# Fitting a helical minibinder to the Doc toxin

How can two helices grip a surface that mixes charged side chains, aromatic rings and exposed loop backbone? Each calls for different chemistry, and any polar group that becomes buried must give up its water. That is the problem posed by this site on the Doc toxin (death on curing protein) from Xanthomonadales. Every structure and binding outcome described here is computed, not measured.

Target sequence: MKIRYTRSAQQDLRDLLHYGLAHWPGTAVAFVTQLRARLESTLTQHPRAGRKGREKGTREFVLAGTRHIVVYLPPSESNPDVIVVRVLHGAQQWPEQTEEA

Starting minibinder, 91 residues: ESLRERIRRASRAVQRLFRQWKRGDDRAEDRVHRAIERIREEGEDEEDEDEQDERIARLYERFVRKHDRKTAKIFRRVQRKDREVERLRAQ

This is the structural model for those sequences.
């Protein structure tokens, strides 16, 4: 089983990195690295840990600490891989401090 | 204390706080993984796969809610200190 990312999910991660580089550049790269490691570890070990998603066939879970929502396709008979569809910023107090919780 | 020394001290603090955050995040993951394995081990042989998946999803959500407050606090401190380093470097 491999973890694959759609073009949209890759862009979501790039957008997160760009935001972090603009607002807390000293730790932005390390943070995105940890976020990817966490989501991949969870999906590798527990590919059905998310709840059923809004799009048919998807599941969704929230990453602790940052409240990012990971939208993904779990393994199936026709495809043994997990496909990360989106990595969404759930609320935005992410790190911009101007946002309400 | 010189500006360079202030920057070095603040940068070390950022790295220490980030490591604290990372350790907490890693430990929390270990706990949730063990709890999920316990659900699977408890002999849910007769349980519908969808029902087991739903129990696991609820466990995961409870875990996220419990750890989100502490982890978010530490990470906000990392972010604040990181911005302070950048302000010092801009002087």

Each design is made from and compared with the reference, the best design so far, beginning with the starting minibinder. All replacements are in the binder.

## The binder's first helix

Binder His33 hydrogen-bonds to target Gln45 and rests against both Gln45 and His46. What follows from changing His33 to Ile?

The replacement is predicted to impair binding. Isoleucine only grazes those target residues, and binder Thr71 loses contact with target Gly65. The branched side chain probably cannot reproduce the ring's fit, and it offers no hydrogen bond.

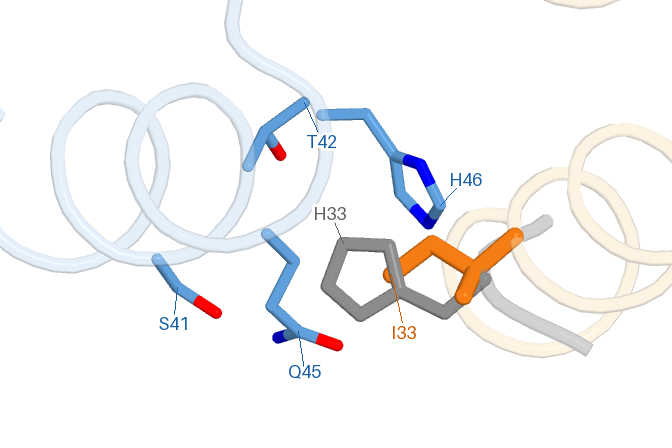
His33 to Ile beside target Gln45 and His46, with the old side chain gray, the new one orange and target residues blue. Throughout, dashed lines are the polar contacts of just the one model drawn; a bond that most other predictions lack is treated as absent in the text.

Nearby, binder Ile36 lies against target His46. How does Ile36 to Thr fare?

Predicted affinity is lower. Threonine still meets His46, while a backbone hydrogen bond between binder Asp25 and target Arg38 disappears. A smaller, more polar side chain may cover the histidine less effectively.

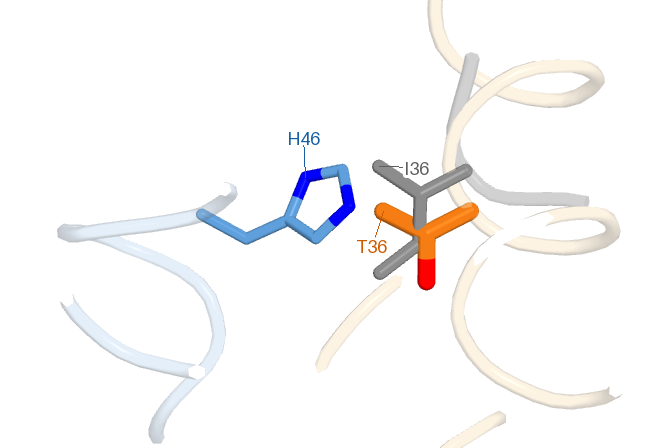
Ile36 to Thr beside target His46.

Binder Lys22 leans on target Gln34. What is the effect of Lys22 to Leu?

It is predicted to diminish binding sharply. The binder cannot be placed reliably on the target, so no new contacts can be described. Lysine's charge or flexibility may matter here, but its modest contact does not explain so large a drop.

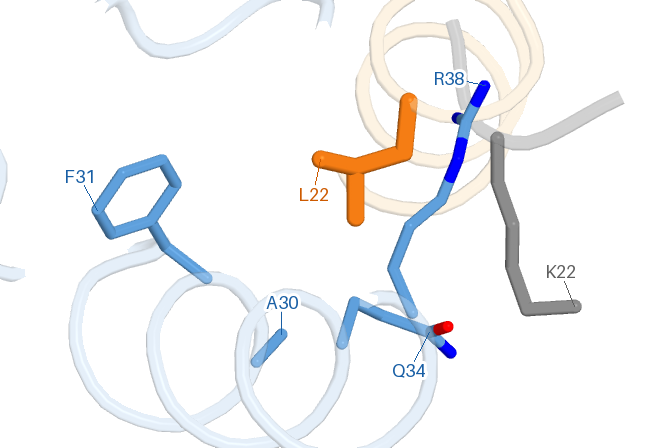
Lys22 to Leu near target Ala30, Phe31, Gln34 and Arg38.

What about Lys22 to Met, which puts an unbranched, uncharged chain at the same position facing target Gln34?

Predicted affinity is far lower, again without a dependable model of the complex. Since methionine is flexible too, the loss of lysine's charged tip is the likelier cause, though this remains an inference.

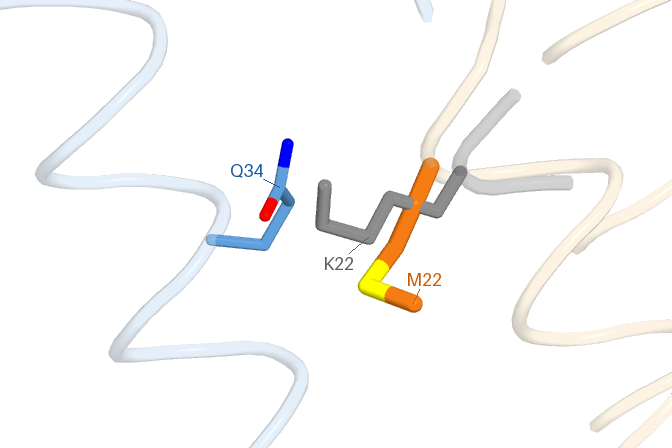
Lys22 to Met beside target Gln34.

## The target's loops and the rim of the site

On the binder's second helix, Ile56 touches target Ala49, and Val64 sits against target Val62 and Ala64. What happens when Ile56 to Arg is combined with Val64 to His?

Together they are predicted to impair binding. Arg56 scarcely reaches Ala49, and His64 keeps the contact with Ala64 but loses Val62. These small hydrophobic patches seem poorly suited to larger polar groups, although the two effects cannot be separated.

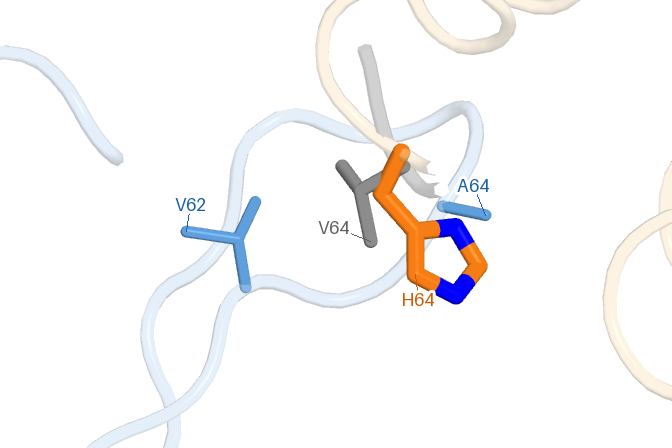
Val64 to His beside target Val62 and Ala64.

Binder Asp68 hydrogen-bonds to the backbone of target Gly65 and touches Arg67, while binder Arg83 only brushes target His23 and Trp24. How does a design with Asp68 to Thr and Arg83 to Asn compare?

Predicted affinity is essentially unchanged, and the reference stays. Thr68 touches Arg67 without the hydrogen bond, Asn83 grazes His23, and binder Glu86 loses contact with target Pro25. The bond to Gly65 appears dispensable, unless the replacements offset each other.

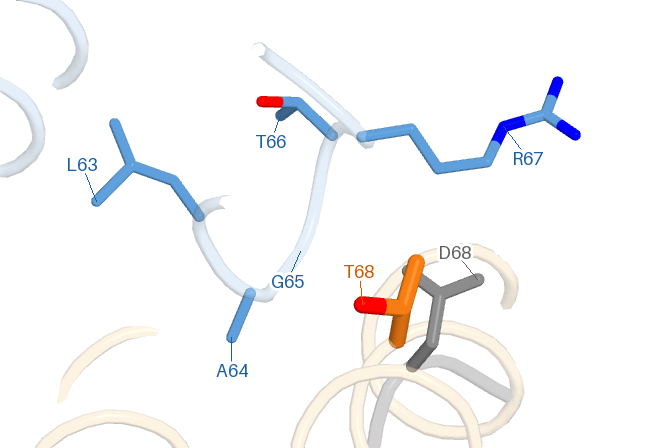
Asp68 to Thr beside the target loop from Leu63 to Arg67.

Binder Gln15, on the first helix, makes only glancing contact with target Gly26 and Thr27. What does Gln15 to Arg do?

It leaves predicted binding about the same and is not kept. Arginine finds no lasting partner on the target, suggesting that this position lies outside the working interface.

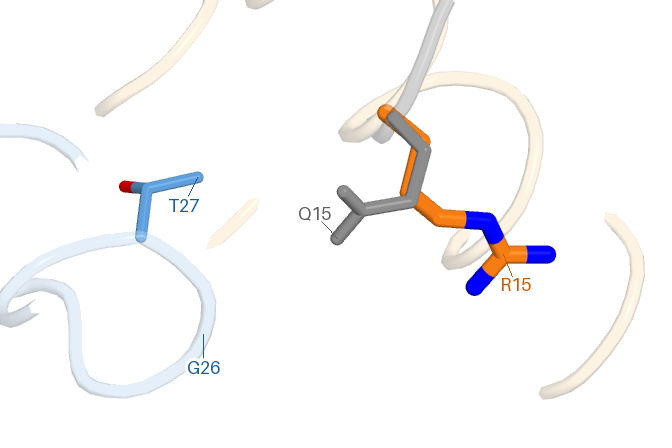
Gln15 to Arg near target Gly26 and Thr27.

At the fringe, where binder Arg83 skims target His23 and Trp24, what comes of Arg83 to Met alone?

Predicted affinity holds about level, so arginine stays. Methionine makes only faint contact with His23, and binder Thr71 parts from target Gly65. Neither side chain engages the target much, which probably explains why removing the charge matters little.

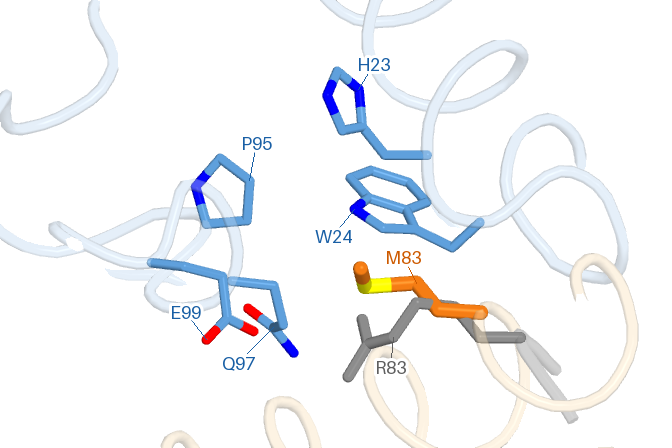
Arg83 to Met near target His23 and Trp24.

Binder His33 offers a ring to target Gln45 and His46, plus a hydrogen bond to Gln45. What results from changing His33 to Phe?

This design is predicted to diminish binding. Phenylalanine lies against target Thr42, Gln45 and His46 but cannot form the hydrogen bond. Taken with the isoleucine result, this suggests that histidine's polarity is worth more here than broader nonpolar contact.

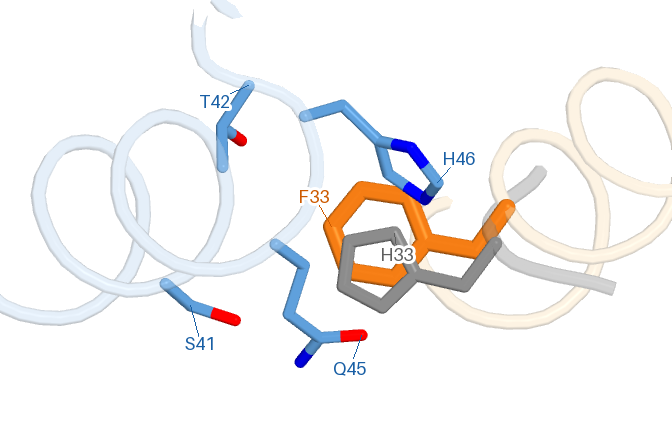
His33 to Phe among target Ser41, Thr42, Gln45 and His46.

Binder Gln79 rests on target Trp24. How does the interface respond to Gln79 to Ile?

There is little change in predicted affinity, and the replacement is set aside. Isoleucine retains Trp24 and also reaches target Pro95. The added contact may be too peripheral to contribute much.

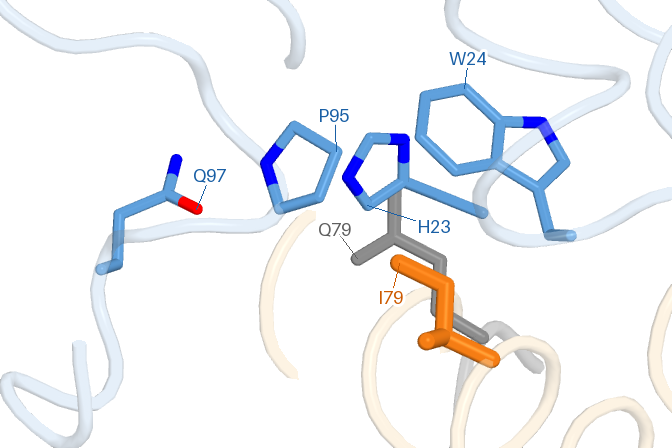
Gln79 to Ile near target Trp24 and Pro95.

Binder Ile56 sits against target Ala49. What is the result of Ile56 to Leu, an exchange of isomers?

Predicted affinity is lower. Leucine hardly meets Ala49, much as arginine did earlier. Because size and hydrophobicity are similar, the likely cause is shape: isoleucine branches closer to the backbone, which may position it better against the small alanine.

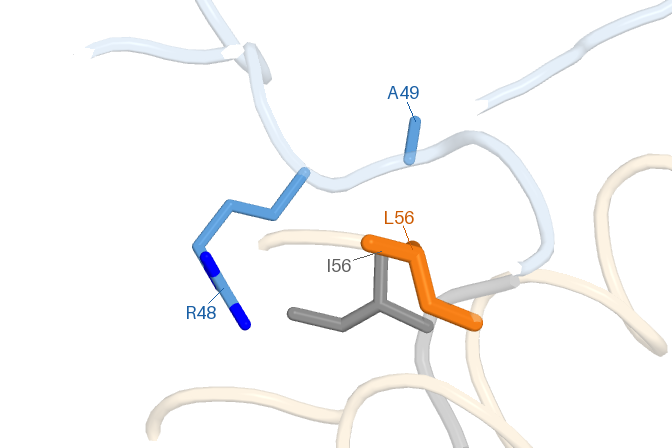
Ile56 to Leu beside target Arg48 and Ala49.

## Around the binder's acidic side chains

Binder Asp68 still touches target Arg67 and bonds to the Gly65 backbone. What does Asp68 to Gln bring?

It is predicted to improve binding, and this design becomes the reference. Gln68 hydrogen-bonds to the backbone of target Thr66 and lies along Thr66 and Arg67. New hydrogen bonds also join binder Glu29 to target Thr42 and binder Tyr60 to the backbone of target Val62. Binder Asp25 loses its backbone bond with target Arg38, and binder Thr71 leaves Gly65. Glutamine reaches farther than aspartate or threonine, which may let the helix settle better against this loop.

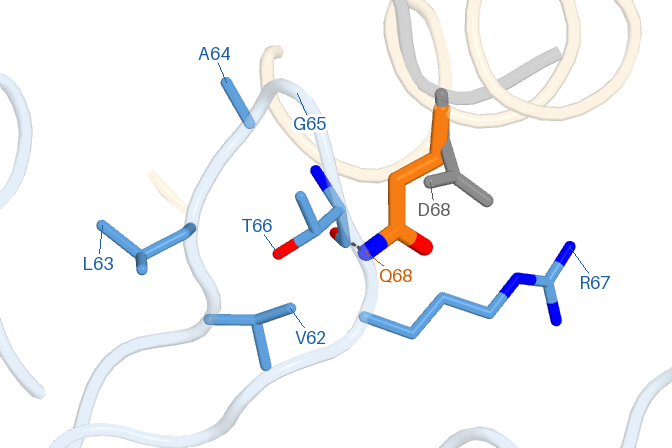
Asp68 to Gln beside the target stretch from Val62 to Arg67.

In this reference, binder Asp26 hydrogen-bonds to target Gln34 and forms a salt bridge with target Arg38. How does Asp26 to Val turn out?

The replacement is predicted to impair binding. Valine only brushes Gln34, although binder Trp21 gains contact with target Thr66. Losing both interactions of the carboxylate probably outweighs that gain.

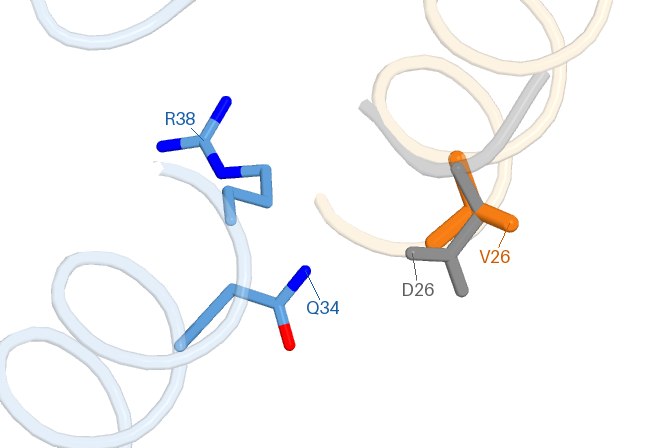
Asp26 to Val beside target Gln34 and Arg38.

Binder Asp53 lies against target Arg48 in a salt bridge, while binder Glu54 scarcely contacts target Lys52 and Arg59. What follows from Asp53 to Arg together with Glu54 to Leu?

Predicted affinity is much lower, and no trustworthy bound arrangement emerges. Removing two acids and adding a positive charge beside a basic patch plausibly turns attraction into repulsion, but each replacement's share is unknown.

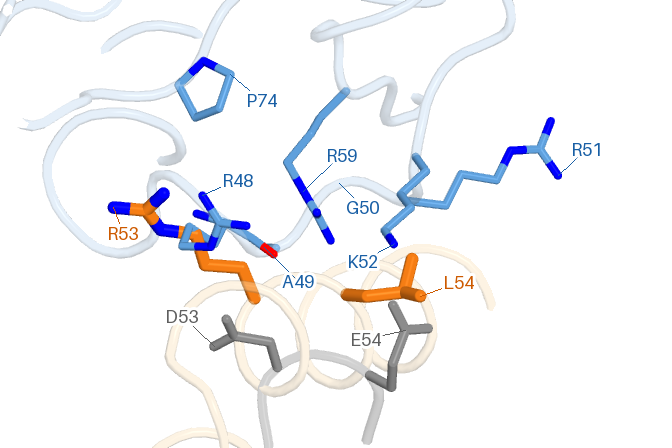
Asp53 to Arg and Glu54 to Leu, laid onto the earlier design's pose, near target Arg48, Lys52 and Arg59.

Binder Asp82 nestles against target Trp24, Pro25 and Gly26, hydrogen-bonding to the backbone of Gly26 and Thr27 and to the Thr27 side chain. Binder Arg83 grazes target His23 and Trp24. What happens with Asp82 to Trp plus Arg83 to Tyr?

The pair is predicted to diminish binding greatly, leaving the binder's position uncertain. Tryptophan cannot accept hydrogen bonds as a compact carboxylate does. Since position 83 tolerates other replacements, losing Asp82 is the likelier cause, though this design does not isolate it.

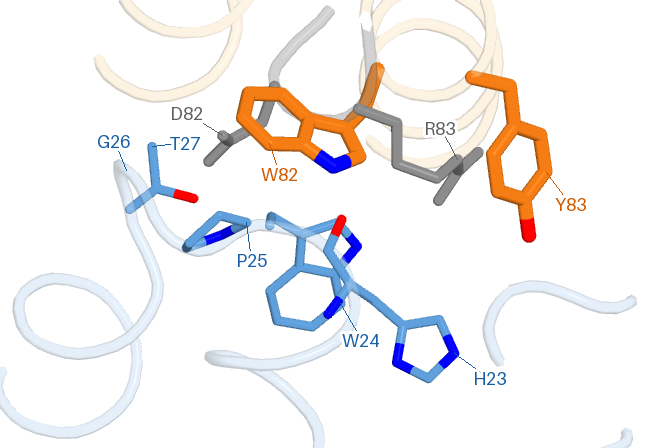
Asp82 to Trp and Arg83 to Tyr beside the target stretch from His23 to Thr27.

Binder Asp25 forms a salt bridge with target Arg38 and hydrogen-bonds to target Gln34 and the backbone of Gly65, against which it also rests. What is the effect of Asp25 to Ala?

It is predicted to boost binding, and Ala25 joins Gln68 in the reference. Alanine itself hardly touches Arg38 and Gly65. Elsewhere, binder Phe18 gains contact with Gln34, binder Tyr60 bonds to the backbone of target Ala64, and binder Thr71 returns to Gly65. The hydrogen bonds from binder Asp26 to target Gln34 and binder Glu29 to target Thr42 disappear, as does the packing of binder His33 against target Gln45.

These exchanges do not clearly explain the gain. Perhaps burying an aspartate near the binder's Asp26 and Glu29 costs more than its bonds repay.

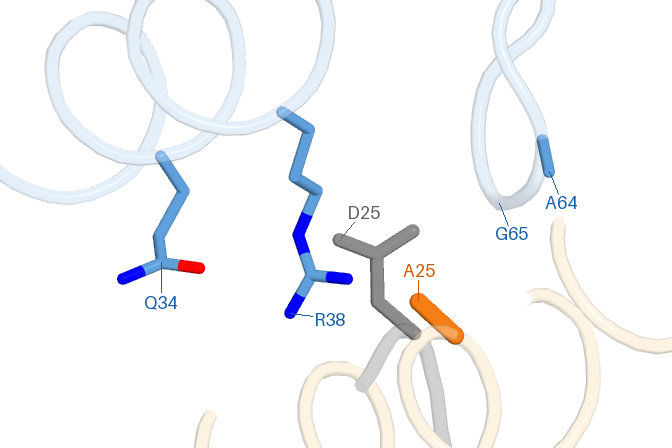
Asp25 to Ala among target Gln34, Arg38, Ala64 and Gly65.

## Near the target's tryptophans

Binder Ala72 barely reaches target Arg67, and binder Gln79 lies on target Trp24. How do Ala72 to Met and Gln79 to Arg perform together?

Predicted affinity is higher, and both are carried into the reference. Met72 lies against target Thr66 and Arg67, while Arg79 maintains contact with Trp24. Binder Tyr60 regains contact with target Ala49 but loses its bond to the Ala64 backbone, and binder Gln68 recovers its bond to the Thr66 backbone. Methionine may fill a gap, and arginine's charge may suit the aromatic ring, but neither can be credited alone.

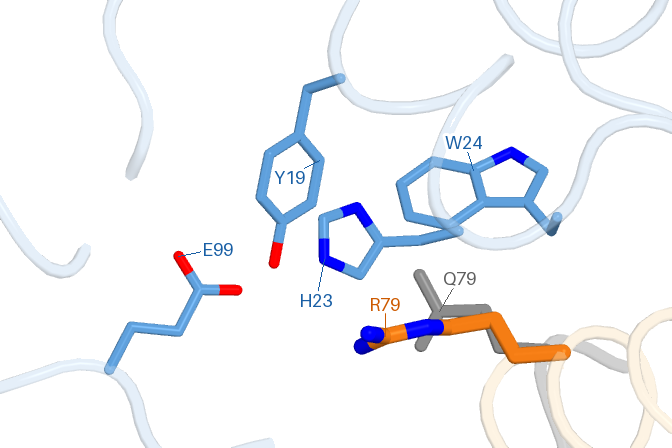
Gln79 to Arg near target Tyr19, His23, Trp24 and Glu99.

Binder Lys22 touches target Gln34, and binder Glu61 forms a salt bridge with target Arg51. What comes of Lys22 to Leu combined with Glu61 to Tyr?

This combination is predicted to impair binding. Leu22 still meets Gln34, while Tyr61 trades the salt bridge for contact with target Trp94 and Pro95. Packing is also lost between binder Phe18, Glu29 and Tyr60 and target Gln34, Arg38 and Ala49, respectively. The missing salt bridge may contribute, but Lys22 to Leu was already unfavorable alone in the starting design, so tyrosine's own effect is unresolved.

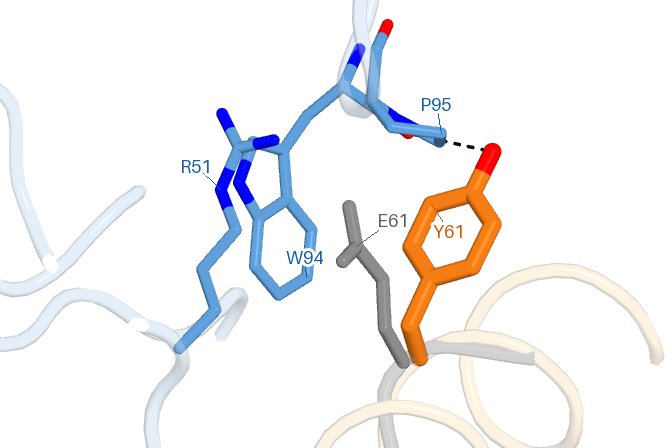
Glu61 to Tyr near target Arg51, Trp94 and Pro95.

## The whole interface

The best design carries Asp25 to Ala, Asp68 to Gln, Ala72 to Met and Gln79 to Arg. Its predicted affinity is far higher than that of the starting minibinder, and its interface is modelled with confidence.

Final sequence: ESLRERIRRASRAVQRLFRQWKRGADRAEDRVHRAIERIREEGEDEEDEDEQDERIARLYERFVRKHQRKTMKIFRRVRRKDREVERLRAQ

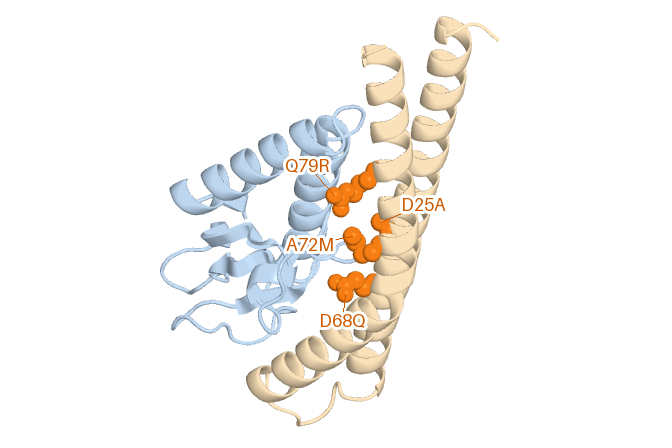
The final complex, with the target pale blue, the binder pale orange and side chains that differ from the start as orange spheres.

In the model, the binder's Phe18, Trp21 and Phe75 gather around target Phe31, while binder Tyr60 meets target Thr42, Ala49 and Phe61. These aromatic residues appear to carry much of the interface, although none was replaced.

Around them, the predictions favor acids at binder positions 26, 53 and probably 61, facing target Arg38, Arg48 and Arg51, and Asp82 at the target loop around Gly26 and Thr27. Of these, only position 26 was changed alone. They also favor the binder's charged Lys22, the polar ring of His33, and compact branched hydrophobes at 36, 56 and probably 64. Along the target loop from Gly65 to Arg67, they prefer a small residue at binder position 25 and a glutamine at 68 that reaches the backbone, with Met72 and the more distant Arg79 favored as a pair.

The predictions argue against adding positive charge opposite target Arg48, placing bulky rings at binder positions 82 and 83 together, and swapping the polar residues at 22, 26 or 33 for hydrophobic ones. They favor side chains matched to the local shape and charge over those that simply touch more of the target.